A proline in a short loop between two strands is the most distinctive residue of this site on the ATP synthase epsilon chain from Thermotoga petrophila. The site also takes in largely hydrophobic strands and part of a helix. The binder is a 78-residue helical minibinder.

Target sequence: MKVKIVTPYGIVYDRESDFISFRTVEGSMGILPRRAPIVTQLSVCDVKIKSGDDEYHLKVAGGFLLCDGKDVIIITEEAGREEDISPDRFMEARERVERVRRFFQSSL

Starting binder: QSVEDVIEVLKLSITYLEDALKKSPRTQERTVRAIKFAMLFLAEVGGLPEFYEALKMENAEELRDFLREALKEYEPLA

The two are predicted to dock like this:
């Protein structure tokens, strides 16, 4: 299962992976290989990814996740390990994502 | 690279919409709503205002067709 996390500034994660967990606007969930196709809105959350013996912990400033049952892509404003993220950049990303969420809700 | 990422998102979104067209109206509506959010996110956060047009699509078939046309415009740029 290939997992990719993309920001406007570049790819933050791009590896063959065994498991990913995250939080949607409806609750926490995870994806194992060969899961049924899903598209979902992400909340601001911690994402955990397992790849062999390695484990990755990334902060994600909302966005969306697509899975076609084989590959997973996350598109977000800002993501990275906690020690690598600028707090100001992450706060700005959160504010933009929340504006998008409110706009989307009002247009339904 | 960012063009290639947009292309990947469009391809996955089209595939997901094509799968949803084989399913219930409720599933189709949920899929359309989720893909519209993704397109709004690309427009607002990604700085790609052409994707605001996706919000005008009324059903899965229209949204898929819109995304197919967008994909044709993006693929030559990669």
């Amino acid at each position: 299962m290939k997992v990719k996390i993309v920001t406007p500034y570049g790819i933050v994660y791009d590896r063959e992976s065994d498991f990913i967990s995250f939080r949607t606007v409806e609750g926490s969930m995870g994806i194992l290989p060969r899961r049924a196709p899903i598209v979902t809105q992400l909340s601001v959350c911690d994402v955990k990814i397992k790849s062999g013996d390695d484990e990755y912990h990334l902060k994600v400033a909302g966005g969306f996740l697509l899975c076609d049952g084989k590959d997973v892509i996350i598109i977000t404003e800002e993501a990275g390990r906690e020690e690598d993220i600028s707090p100001d950049r992450f706060m700005e990303a959160r504010e933009r994502v929340e504006r998008v969420r409110r706009f989307f809700q009002s247009s339904l | 690279q960012s063009v290639e990422d947009v292309i990947e998102v469009l391809k996955l979104s089209i595939t997901y919409l094509e799968d949803a067209l084989k399913k219930s109206p409720r599933t189709q509506e949920r899929t359309v709503r989720a893909i519209k959010f993704a397109m709004l996110f690309l427009a607002e956060v990604g700085g790609l205002p052409e994707f605001y047009e996706a919000l005008k699509m009324e059903n899965a078939e229209e949204l898929r067709d819109f995304l197919r046309e967008a994909l044709k415009e993006y693929e030559p740029l990669a």

All structures and changes in binding described here are computed, and none has been measured. Each mutant is built on and compared with the baseline, meaning the best design so far, which begins as the starting binder. Edits always refer to binder residues.

With F41S, predicted affinity probably decreases. The edit trades an aromatic ring on the binder's second helix for a small polar group. Neither this mutant nor the start is placed reliably on the target, so lost hydrophobic surface is only a possible explanation.

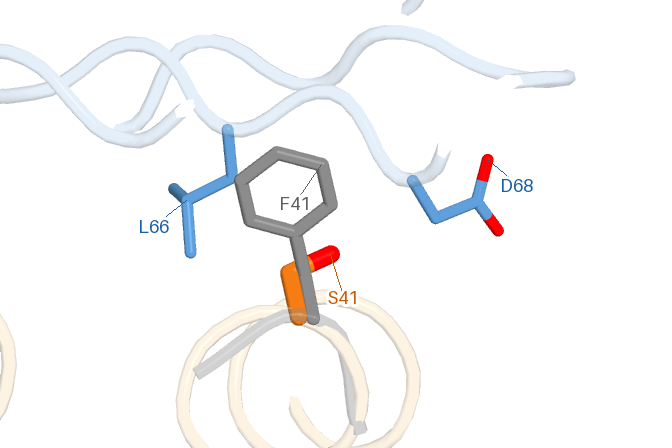
F41S near target L66 and D68, with the old binder laid onto the new pose, the old side chain gray, the new one orange and target residues blue. Throughout, dashed lines are the polar contacts of just the one model drawn; the text counts only contacts that most of the models share.

L12I/A34L leaves predicted affinity about the same. One edit moves a side-chain branch closer to the backbone of the first helix, and the other adds bulk to the second. The binding mode stays unresolved, and neither edit is kept.

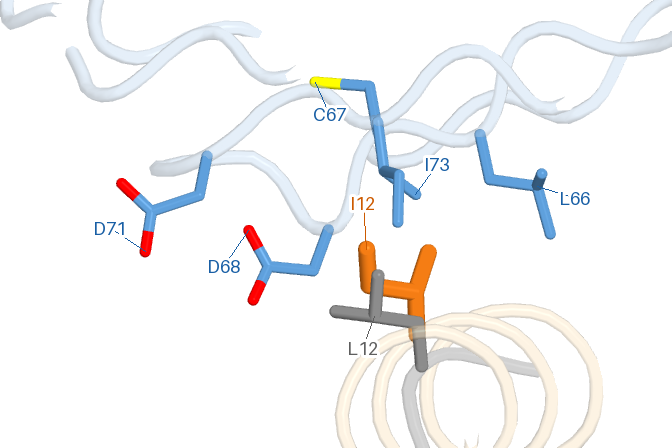
L12I with target L66, C67, D68, D71 and I73.

V9M probably decreases predicted affinity. Methionine is longer and more flexible than the valine it replaces on the first helix, but there are no dependable contacts to show whether that matters.

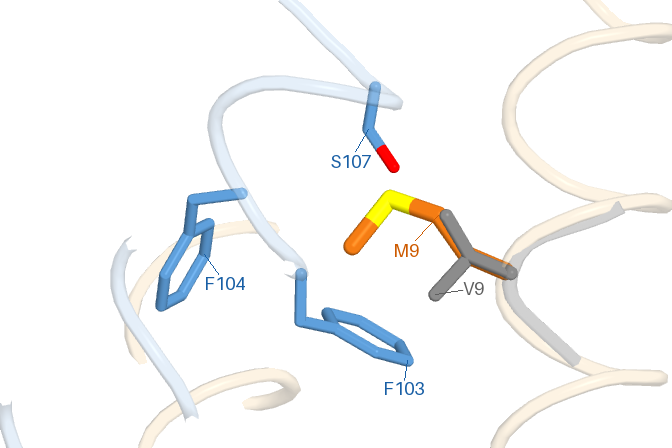
V9M near target F103, F104 and S107, with the old binder laid onto the new pose.

For Q1M/V45N, predicted affinity is essentially unchanged. The binder's N-terminus becomes greasier and a spot on its second helix more polar, and the model still cannot settle on where the binder sits.

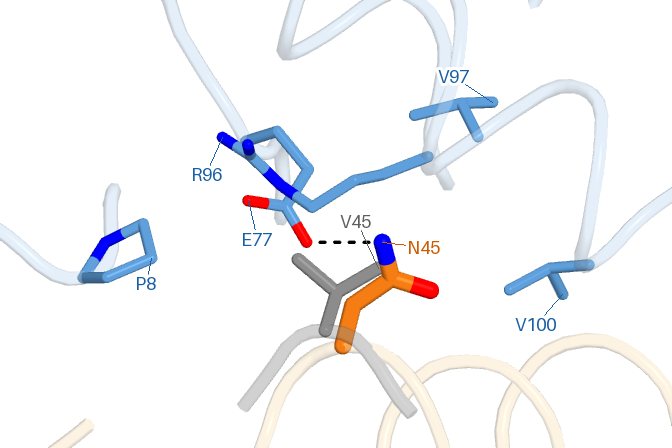
V45N with target P8, E77, R96, V97 and V100.

F37Y/A38V gives a probable decrease in predicted affinity. These neighbors on the second helix gain a hydroxyl and a beta branch, respectively. Valine generally suits helices less well than alanine, though the uncertain placement leaves the cause open.

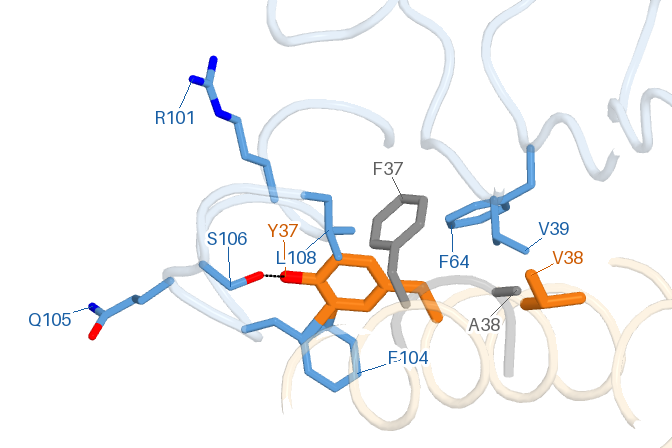
F37Y/A38V with target residues including V39, F64, R101 and F104.

Predicted affinity probably decreases with V9W. Both larger replacements for binder V9 have now fared similarly, which may mean that room is limited there, although no trustworthy structure confirms it. The start remains the baseline.

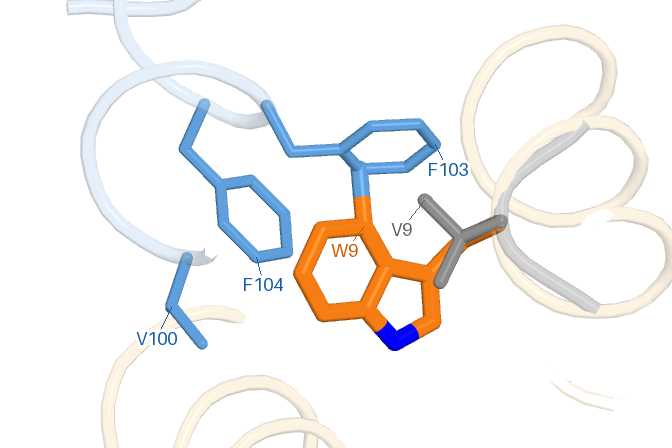
V9W near target V100, F103 and F104, with the old binder laid onto the new pose.

L12I/G46F brings a large increase in predicted affinity and becomes the baseline. The binder now takes a well-defined position, with I12 against target L66 and D68, and F46 against target V6, T7, P8 and I75. Glycine has no side chain to offer that mostly nonpolar patch, whereas an aromatic ring can cover both proline and aliphatic side chains. Since L12I made no difference alongside A34L, G46F is the likelier driver, but it is not tested alone.

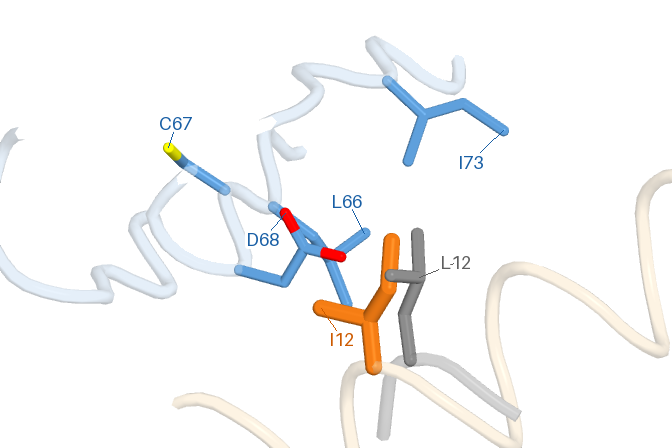
L12I with target L66, C67, D68 and I73.

With F41Q/F46S, predicted affinity decreases sharply. In the baseline, binder F41 lies across target G63, F64, I75, T76 and V97, while F46 covers the patch around target P8. With both rings replaced by polar groups, the binder no longer has a reliable placement. Lost hydrophobic burial is the natural reading, though this mutant cannot say which ring matters more.

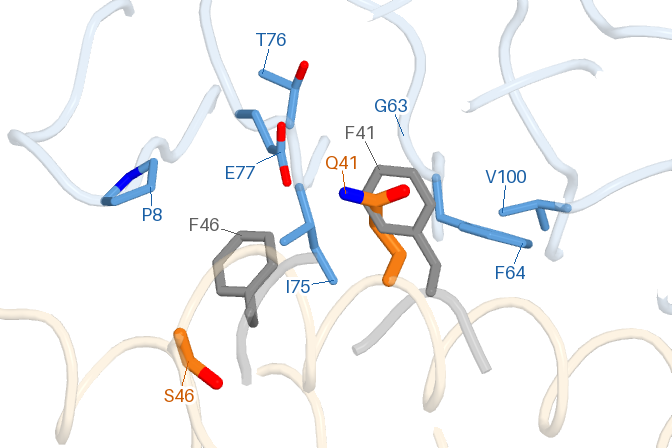
F41Q/F46S with target residues including P8, F64, I75 and T76.

F37G/F41T increases predicted affinity, and both edits are carried forward. Binder F37 contacts target Q41, F64, V100, R101 and F104, whereas G37 only grazes F64 and F104. T41 keeps just target I75 from the old ring's partners. Elsewhere, binder V9 shifts from target F64 and I75 to I73, I12 gains target C67, L42 gains target I75, and L40 leaves target V100. Removing bulk plausibly lets the helices settle better against the strands, so a side chain with many contacts need not be helping.

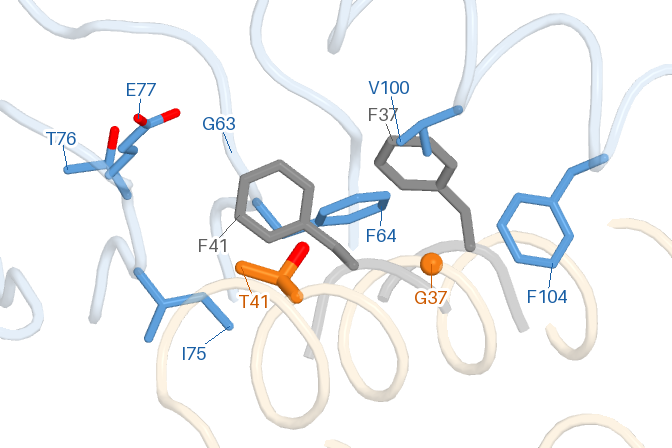
F37G/F41T with target residues including F64, I75, V100 and F104.

Y16I increases predicted affinity and joins the baseline. The tyrosine rests on target P37, I38 and V39, while isoleucine keeps V39 and reaches L66 and C67, next to binder I12. Along the same helix, binder D5, I12 and T15 pick up target I11, I73 and D68, respectively. This single edit earns the credit, probably because a compact aliphatic group fits the strand surface better than a long phenol.

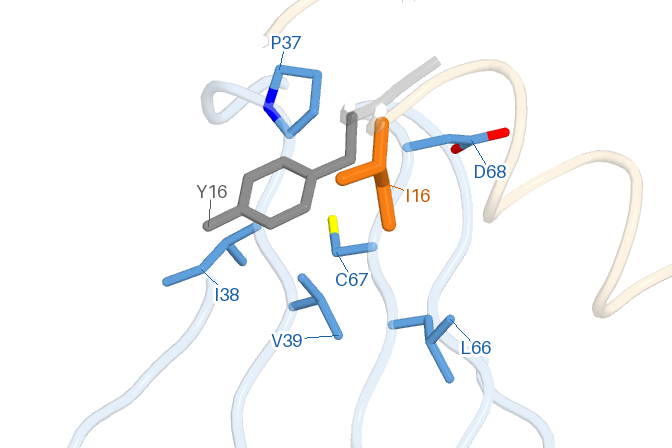
Y16I with target P37, I38, V39, L66, C67 and D68.

Predicted affinity holds about steady with E8Q. Binder E8 forms a salt bridge with target K4, and glutamine replaces it with a hydrogen bond while still leaning on target I73. A neutral polar partner for the lysine seems to serve about as well as a charged one. The baseline keeps E8.

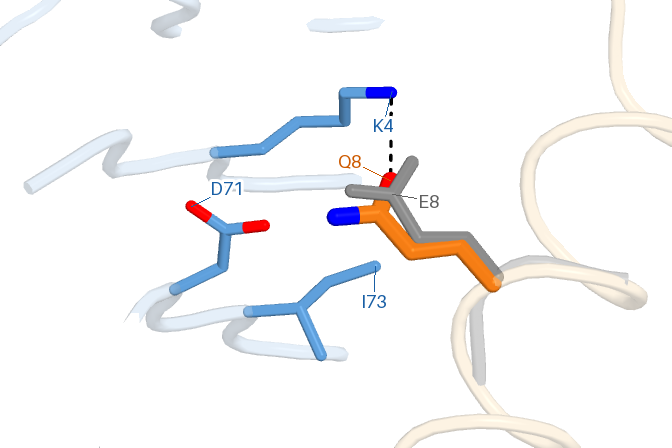
E8Q with target K4, D71 and I73.

Q1V/F46M decreases predicted affinity. Binder Q1 only brushes target T7, P8 and G10, while V1 meets target V6 and makes a backbone hydrogen bond with P8. M46 touches the same residues as F46. Farther off, binder K36 and L40 leave target F104 for L108 and V100, respectively, and binder E8 approaches the like charge of target D71. Those shifts or the loss of the flat ring could be responsible, but the two edits are not separated, and both are dropped.

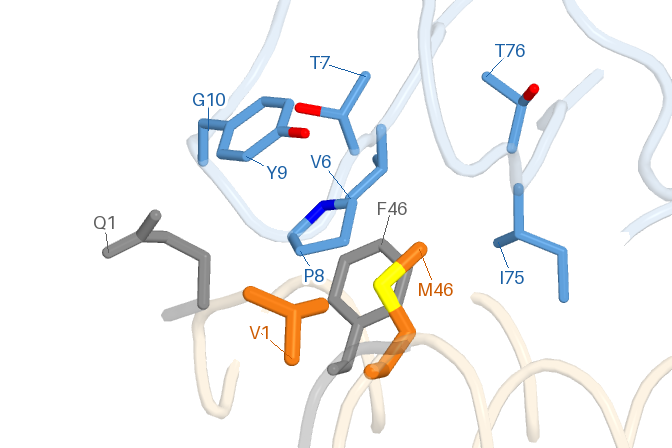
Q1V/F46M with target residues including V6, T7, P8, G10 and I75.

For E8Q/G37Q, predicted affinity decreases. Q8 again hydrogen-bonds to target K4, and because that edit alone is neutral on this baseline, the cost points to G37Q. Glutamine presses against target F64, V100 and F104 where glycine hardly makes contact, and binder A38 loses target L66. A sizable side chain here may prop the second helix away from the strands, which would also fit the earlier result of replacing F37.

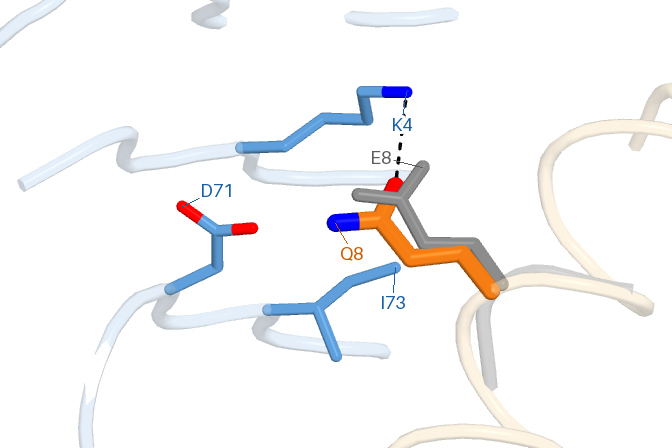
E8Q, from the E8Q/G37Q mutant, with target K4, D71 and I73.

I12F makes no clear difference to predicted affinity. The ring retains isoleucine's contacts with target L66, C67, D68 and I73 and adds D71 and V72, while binder R33 gains hydrogen bonds to the backbone of target F104 and S106. However, binder D5, V9 and A38 lose target I11, I73 and L66, respectively. Gains and losses appear to cancel, and I12 stays.

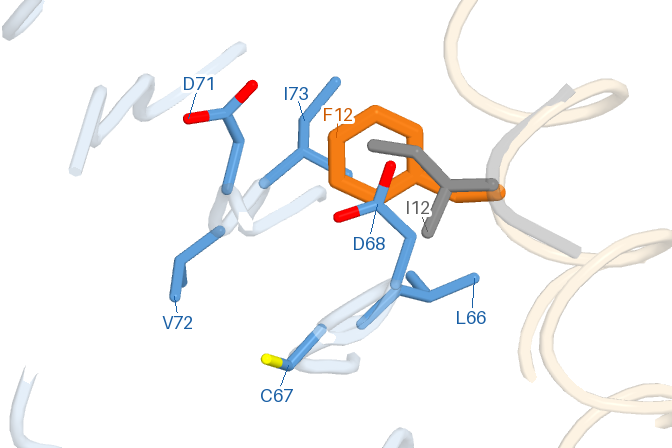
I12F with target L66, C67, D68, D71, V72 and I73.

With Q1M/A34G, predicted affinity stays level. M1 reaches target V6, while removing the methyl of binder A34 reduces its contact with target V39 to a glancing one. Binder D5 also loses target I11. These changes may be minor or may offset each other, and the baseline stands.

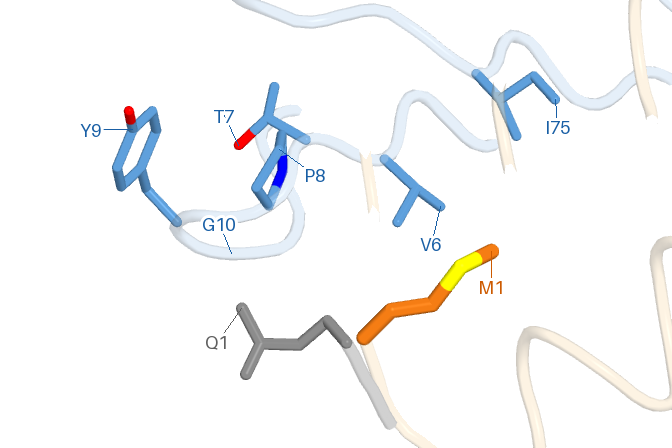
Q1M with target V6, T7, P8, Y9, G10 and I75.

Q1M/T41F leaves predicted affinity roughly where it is. M1 contacts target V6 and hydrogen-bonds to the backbone of P8. The restored F41 extends beyond target I75 to G63, F64, T76 and E77, but among other shifts, binder A38 loses target L66 and L40 trades target F104 for F103. The ring seems tolerated when position 37 is glycine, hinting that F37G mattered more in the earlier pair. Neither edit is kept.

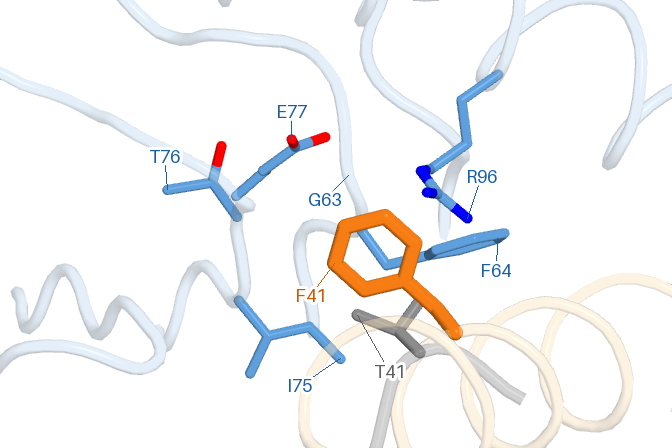
T41F with target G63, F64, I75, T76, E77 and R96.

Predicted affinity is about the same for Q1L/L40G. L1 rests against target V6, and G40 gives up leucine's contact with target F104. Binder R30 gains a salt bridge to target E26 and R33 a hydrogen bond to the backbone of target F104, while binder D5 slips off target V6 and I11. L40 looks dispensable in this combination, perhaps through compensation, and the baseline is unchanged.

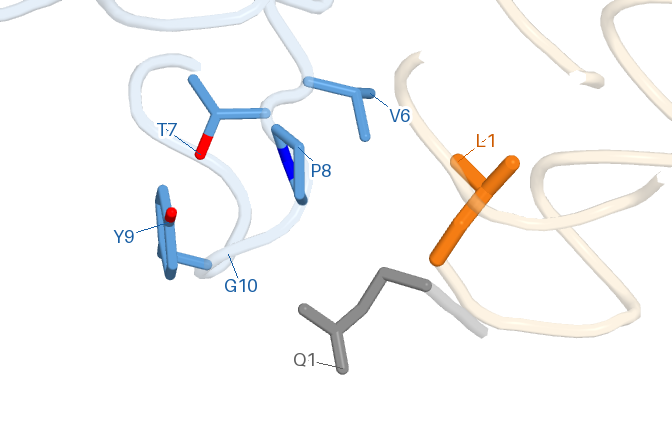
Q1L with target V6, T7, P8, Y9 and G10.

K36L/F46M has no appreciable effect on predicted affinity and is not adopted. L36 lies against target F104 as the lysine does, and M46 holds target V6, T7 and P8 but not I75. Methionine can evidently cover much of this patch, so the decrease with Q1V/F46M cannot simply be blamed on the missing ring. Either Q1V is costly there or K36L compensates here, and the contacts do not settle which.

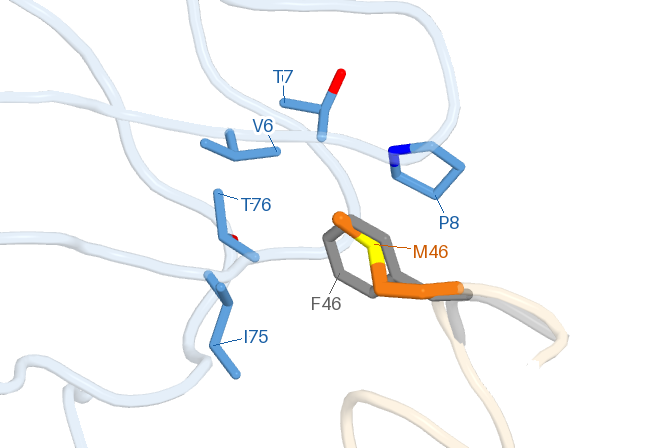
F46M with target V6, T7, P8, I75 and T76.

The best design overall is the baseline reached with Y16I. It carries L12I/Y16I/F37G/F41T/G46F, has a confidently modelled interface, and shows a large increase in predicted affinity over the start.

Final binder: QSVEDVIEVLKISITILEDALKKSPRTQERTVRAIKGAMLTLAEVFGLPEFYEALKMENAEELRDFLREALKEYEPLA

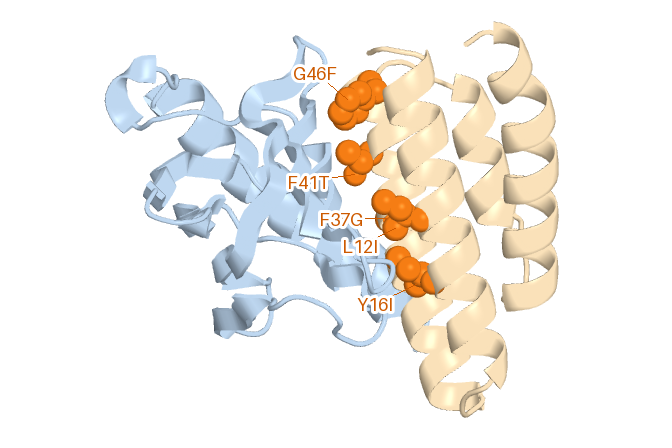
The whole final complex, with the target pale blue, the binder pale orange and side chains that differ from the start as orange spheres.

For this target, the predictions favor two helices laying hydrophobic side chains across the strands. Binder position 46 wants a large nonpolar group over target V6, T7, P8 and I75, with phenylalanine best supported and methionine giving mixed results. Positions 12 and 16 cover the area around target L66 and C67. Isoleucine is preferred to tyrosine at 16, while 12 accepts isoleucine or phenylalanine. Position 37, facing target F64 and F104, does best as glycine among the residues tried, and position 41 can meet target I75 with either threonine or phenylalanine.

Around that core, binder D5 and E8 pair with target K4 and binder E44 with target R99, though glutamine serves about equally at 8. The predictions argue against bulk at 37, against making 41 and 46 polar together and, more tentatively, against enlarging V9. Mutants with a hydrophobic first residue bring no predicted gain, and added contacts anywhere are worth weighing against what they displace along the rest of the interface.